Interviewer: The target is a hemerythrin domain-containing protein from Oxalobacteraceae: MTTTVTQDAIALLKADHREAEDLFAQYEKLKDTDKTQEKFEIAKKVCGALLIHMEIEEKLFYPRVRGAVHDDDLVNEAVVEHAGAKELIEQLGALKPDDPMFDAKIKVLSEQIEHHVEEEEKEMFPKAETSGLNLDQLGEELFTAKNKLRVEHGMPPA

The starting binder is a nanobody: QVQLVESGGGLVQAGGSLRLSCAASGSISSTYQMGWYRQAPGKQRELVAAIYRNGDTDYADSVKGRFTISRDNAKNTVYLQMNSLKPGDTAVYYCNLFTLSRRASREYWGQGTQVTVSS

A model of the two together, with the target as the first chain:
Amino acid sequence: MTTTVTQDAIALLKADHREAEDLFAQYEKLKDTDKTQEKFEIAKKVCGALLIHMEIEEKLFYPRVRGAVHDDDLVNEAVVEHAGAKELIEQLGALKPDDPMFDAKIKVLSEQIEHHVEEEEKEMFPKAETSGLNLDQLGEELFTAKNKLRVEHGMPPA
Amino acid sequence: QVQLVESGGGLVQAGGSLRLSCAASGSISSTYQMGWYRQAPGKQRELVAAIYRNGDTDYADSVKGRFTISRDNAKNTVYLQMNSLKPGDTAVYYCNLFTLSRRASREYWGQGTQVTVSS
């Protein structure tokens, strides 16, 4: 190991997936409760993290994968799945946290993200790992972009 | 970048009133949901009142009937009228603006204004 602290691109993206999964699990423990403010704070965190995650994938990761893996269908499907998730996030942003549909939309979002994550980790990421991509350099680029977006969105650096 | 400027805090006797104001300066990409949070020493920051895009409001149970949030959309300003103040209302009050859209989640905080309610 070269003592660089930055994870490679795949490790960084998987860490984002684990963060989203943990936040969705925290929400699920509360969904049948009247702890509306706690649920809303979790929803803000997961939606914010997902938007940043999807942006760094679309701007940096997916173009590199498309060029190296030569499987446009995998990348195209992932982008379409991102669009579906973004639409649900838009709808959540228009609801009060105690709206009857809020829990339902979080549940559907979590299911769409679960499917998306499974496809990436089982299909796309293994192909990227064997493609000759410089995943260490891409990881540094993703980390830098993620921190910039977190600042722009009012979040602390990663 | 949006800046939030709070005013109206200070020292007040129990039973008194204060009116907090928070003006958003600069451009934002979507409309605002604005609110007031407070943090007393040794406690976590808590929501006091929120006003949503559609004009609906929410209040913490501890302030219902005493506090009123309102908004002037033309000025991007939110107000908190605080009546019947109690020593337990002593805290730093923070203005918050939050937006969530398919493009971005953005949250902005003011620097805070001290409210001290003496018995």

Where do they meet?

Designer: The structures and binding changes here are all computed predictions, not observations. Numbering runs sequentially along each chain, without an antibody scheme. The site is mostly helical. The binder's CDR3 lies across target F40, K44, the stretch from K86 to G93, and H153, while CDR2 meets a target loop at K96 and P97. This starting design is our first reference.

Interviewer: How do F to R at position 98 and L to P at position 100 of the binder together affect affinity?

Designer: Predicted affinity falls sharply. In the reference, F98 rests against target F40 and K44, and L100 against target I89, L92 and G93. The variant has no reliable placement. Arginine may repel K44 and proline may distort CDR3, but their effects cannot be separated.

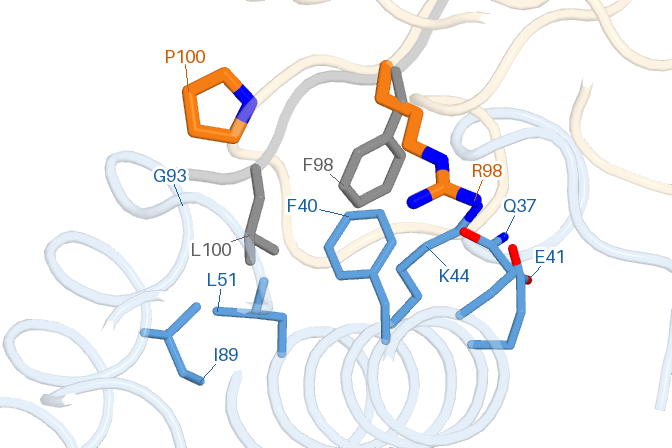
F to R at position 98 and L to P at position 100, overlaid on the reference pose, with old side chains gray, new ones orange, and target residues including F40, K44 and I89 blue. Each close-up shows one of several predicted models, with close polar atoms joined by dashes; the description keeps to bonds found in a majority of the models.

Interviewer: Before I order Y to Q at position 52 with S to G at position 101, do they hurt binding?

Designer: Yes, predicted binding suffers badly. Binder Y52 lies against target K96 and P97, while S101 only grazes target L51, I89 and E90. No convincing complex emerges afterward. The lost ring or a looser CDR3 could be responsible.

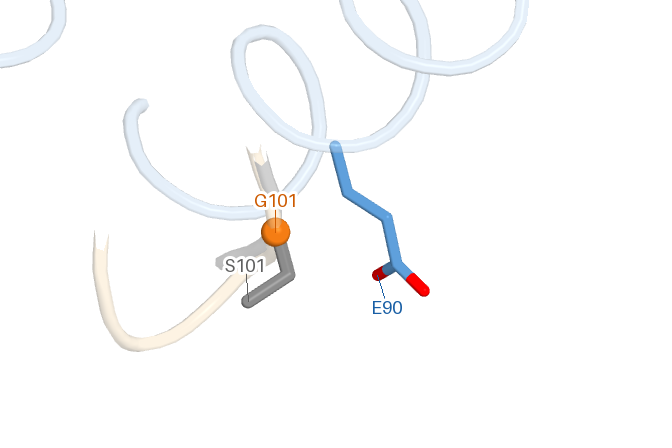
S to G at position 101, beside target E90.

Interviewer: Is D to G at position 58 an upgrade over the reference?

Designer: No, it is predicted to be a sideways move. This CDR2 residue gives up a salt bridge to target K96, but also escapes the like charge of target D98. Elsewhere, binder Y37 gains hydrogen bonds to target E41 and K44, and binder A104 loses its packing on target H153. These changes may cancel, and D58 stays.

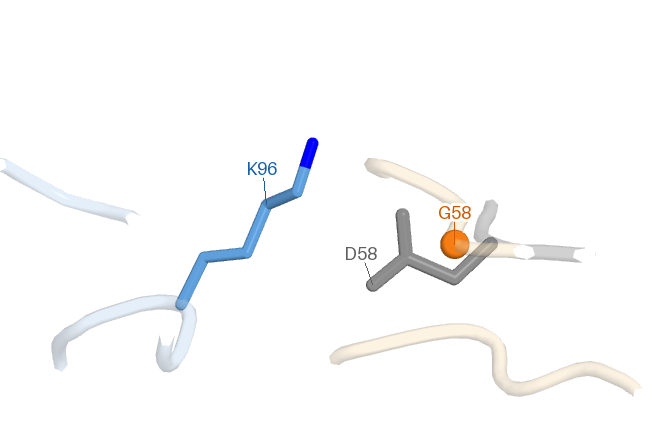
D to G at position 58, beside target K96.

Interviewer: Is the variant with F to V at position 98 an improvement?

Designer: No, its modelled binding is on par. Valine still meets target F40 and K44, suggesting that a ring is not essential here. The reference keeps F98.

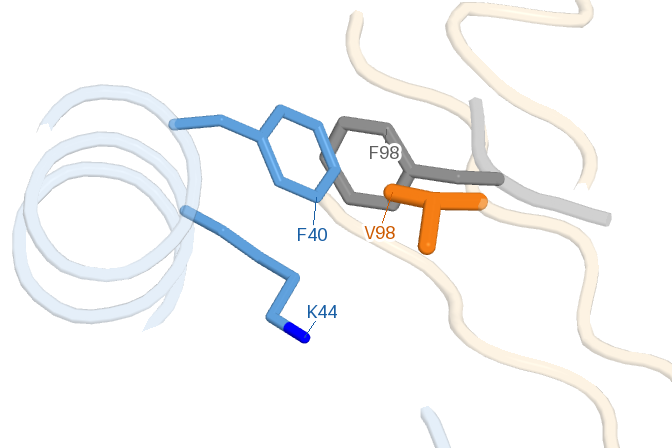
F to V at position 98, with target F40 and K44.

Interviewer: Evaluate Y to R at position 52 together with L to E at position 100.

Designer: Computed affinity drops steeply, and the variant's contacts are too uncertain to describe. The ring against target K96 and P97 is gone, and a charge replaces the leucine against target I89, L92 and G93. Burying glutamate there is probably costly, though either mutation could be to blame.

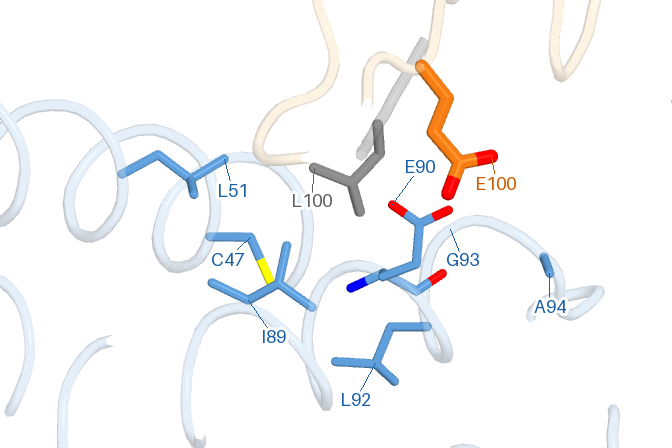
L to E at position 100, overlaid on the reference pose near target I89, L92 and G93.

Interviewer: Would S to D at position 105 hurt binding?

Designer: Yes, severely, according to the prediction. This CDR3 serine only brushes target K44, G48, L51 and H153, yet aspartate leaves no dependable binding arrangement. I infer that the space is too tight or too nonpolar for a carboxylate, despite the nearby lysine.

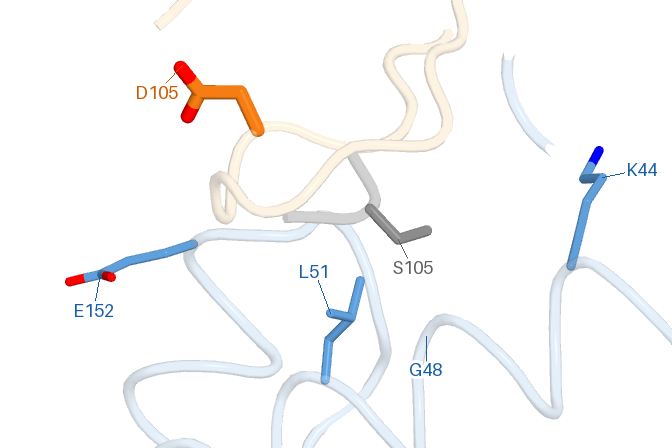
S to D at position 105, overlaid on the reference pose near target K44, G48, L51 and E152.

Interviewer: Is F to E at position 98 an upgrade?

Designer: No, it is a predicted downgrade. Glutamate keeps touching target K44 and forms a salt bridge with it, but loses target F40 and sits near the like charge of target E41. The new bridge apparently does not repay those costs.

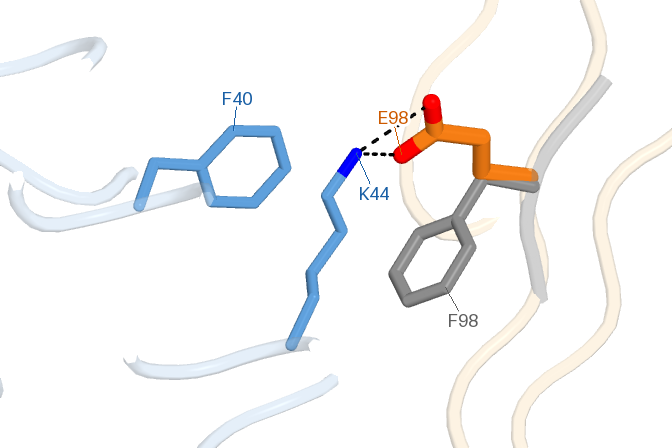
F to E at position 98, with target F40 and K44.

Interviewer: Does S to A at position 105 improve on the reference?

Designer: Yes, predicted binding improves, and this becomes the reference. Like serine, alanine makes only light contact, now with target C47, G48, L51 and H153. The contacts do not clearly explain the gain, though a methyl group may suit this largely nonpolar spot better than a hydroxyl.

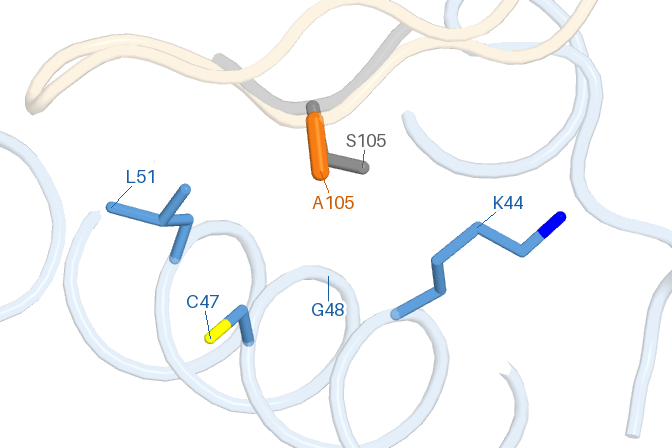
S to A at position 105, with target K44, C47, G48 and L51.

Interviewer: What does F to L at position 98 do to affinity?

Designer: Expected affinity decreases. Leucine retains target F40 and K44, but other contacts shift. Binder Q33 loses target F40, binder L100 loses target I89, and binder E107 loses its backbone hydrogen bond with target H153, although CDR3 gains packing on target C47. Since valine is tolerated in the starting design, these shifts seem a likelier cause than the missing ring.

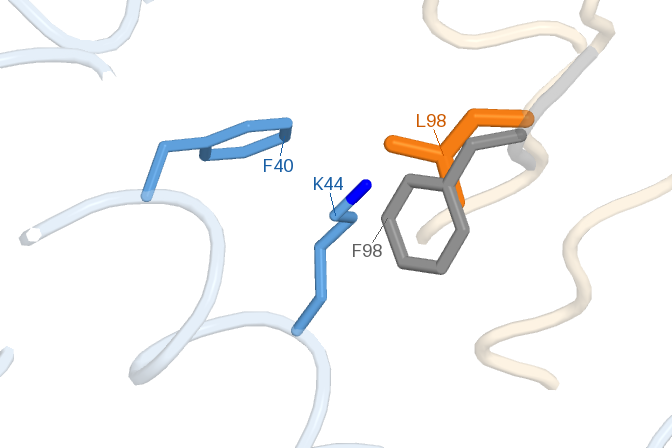
F to L at position 98, with target F40 and K44.

Interviewer: Before I order F to Y at position 98, does it hurt binding?

Designer: No, it is essentially neutral in the prediction. Tyrosine sits against target F40 and K44 as phenylalanine does, with no evident partner for its hydroxyl. F98 stays.

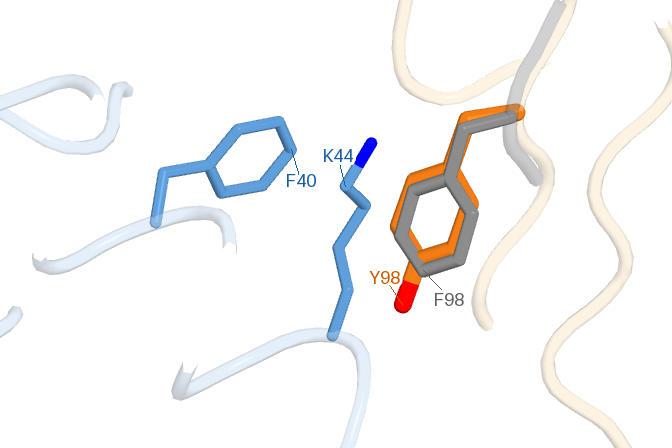
F to Y at position 98, with target F40 and K44.

Interviewer: Is Y to N at position 32 an upgrade?

Designer: No, modelled binding is about level. In CDR1, Y32 touches target F40, G93, L95 and P97 and hydrogen-bonds to the L95 backbone. Asparagine loses that packing and bonds to the target G93 backbone instead, while binder L100 picks up target C47. That may compensate, but the reference keeps Y32.

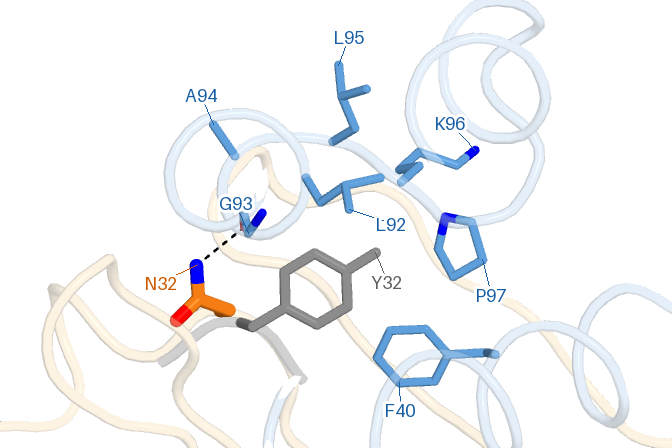
Y to N at position 32, with target F40, G93, L95 and P97.

Interviewer: Is the variant with Y to W at position 32 an improvement?

Designer: Yes, a predicted improvement, and it becomes the reference. Tryptophan keeps target F40 and G93, reaches target A43, L92 and F102, and hydrogen-bonds to the target backbone at L92 and L95. Its larger ring seems to fill a hydrophobic pocket more fully. Elsewhere there are trades, with binder Y52 gaining target F40 and binder L100 exchanging target L92 for C47.

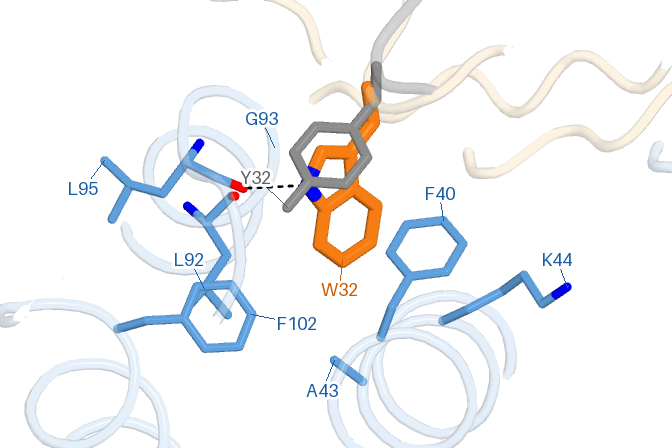
Y to W at position 32, with target F40, A43, L92, L95 and F102.

Interviewer: Evaluate the effect of A to G at position 105.

Designer: Predicted affinity decreases. In the current reference, the A105 backbone hydrogen-bonds to target H153, whereas glycine only skims target L51 and H153. Removing the methyl may loosen the loop. Alongside serine and aspartate, this suggests a preference for a small nonpolar side chain.

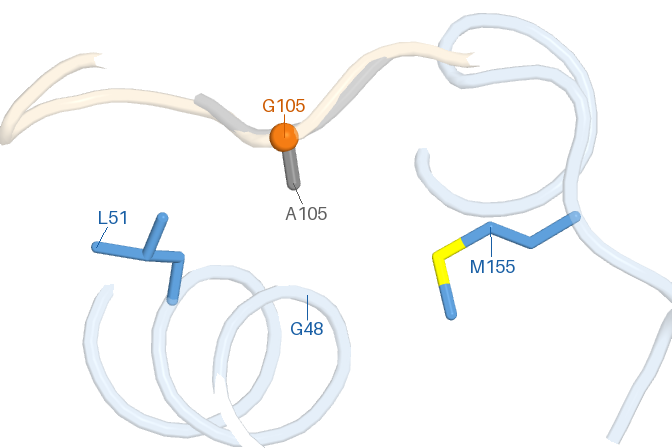
A to G at position 105, with target G48, L51 and M155.

Interviewer: Would R to S at position 102 with A to P at position 104 hurt binding?

Designer: Yes, computed binding suffers greatly, with no trustworthy docked position. In CDR3, R102 lies against target K86 and E90 and forms salt bridges with target E87 and E90, while A104 hardly reaches target L51 and H153. Serine cannot replace those bridges, and proline may strain the loop, but neither mutation is tested alone.

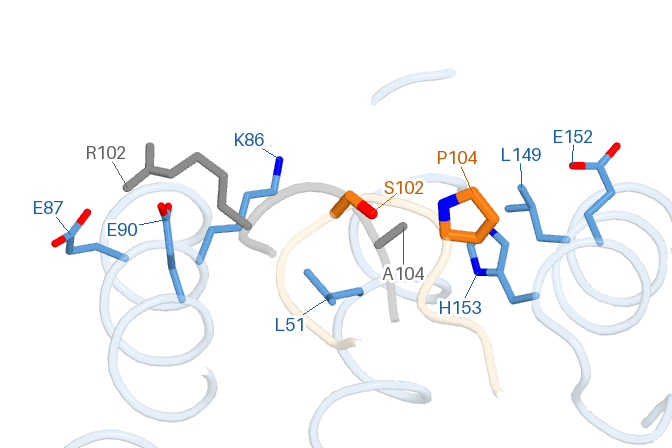
R to S at position 102 and A to P at position 104, overlaid on the reference pose near target L51, E87, E90 and H153.

Interviewer: Is Q to R at position 33 with L to I at position 100 an upgrade?

Designer: Yes, it is a predicted upgrade, and both mutations enter the reference. In CDR1, arginine keeps glutamine's hydrogen bond to target Q37 and its contact with target F40. Isoleucine, like leucine, meets target C47, I89 and G93. Binder E107 gains packing against target K44, but the contacts explain little, and neither mutation can take sole credit.

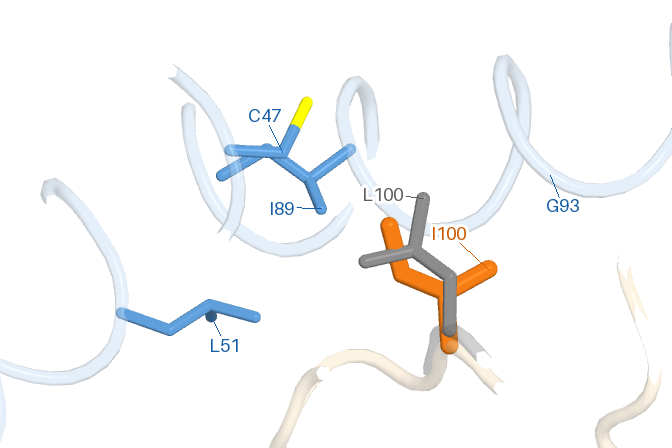
L to I at position 100, with target C47, L51, I89 and G93.

Interviewer: Which design comes out best overall?

Designer: The one combining Y to W at position 32, Q to R at position 33, L to I at position 100 and S to A at position 105. It is predicted to bind far better than the start, with a confidently modelled interface. Its sequence is: QVQLVESGGGLVQAGGSLRLSCAASGSISSTWRMGWYRQAPGKQRELVAAIYRNGDTDYADSVKGRFTISRDNAKNTVYLQMNSLKPGDTAVYYCNLFTISRRAAREYWGQGTQVTVSS

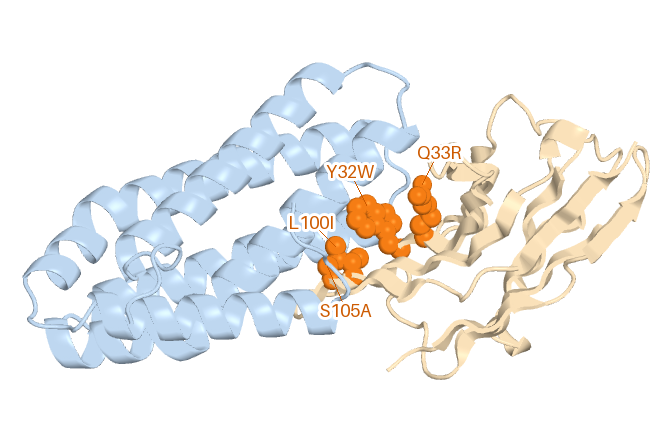
The whole final complex, with the target pale blue, the binder pale orange, and side chains that differ from the start as orange spheres.

Interviewer: So what does this target want from a binder?

Designer: The predictions favor hydrophobic packing at the center: tryptophan at binder position 32 reaching target F40, L92 and F102, isoleucine or leucine at 100 beside target I89, and alanine at 105 near target L51. Binder position 98 accepts phenylalanine, tyrosine or valine in the backgrounds tried, but fares worse with leucine or glutamate.

Around that center, the favored design has binder R33 at target Q37, binder Y52 against target K96 and P97, binder R102 paired with target E87 and E90, and binder E107 paired with target K44, though none is tested in isolation. The salt bridge from binder D58 appears dispensable.

The predictions argue against aspartate or glycine at binder position 105. With less certainty, because the mutations come in pairs, they also discourage putting proline into CDR3, placing a charge at 100, and giving up Y52 or R102.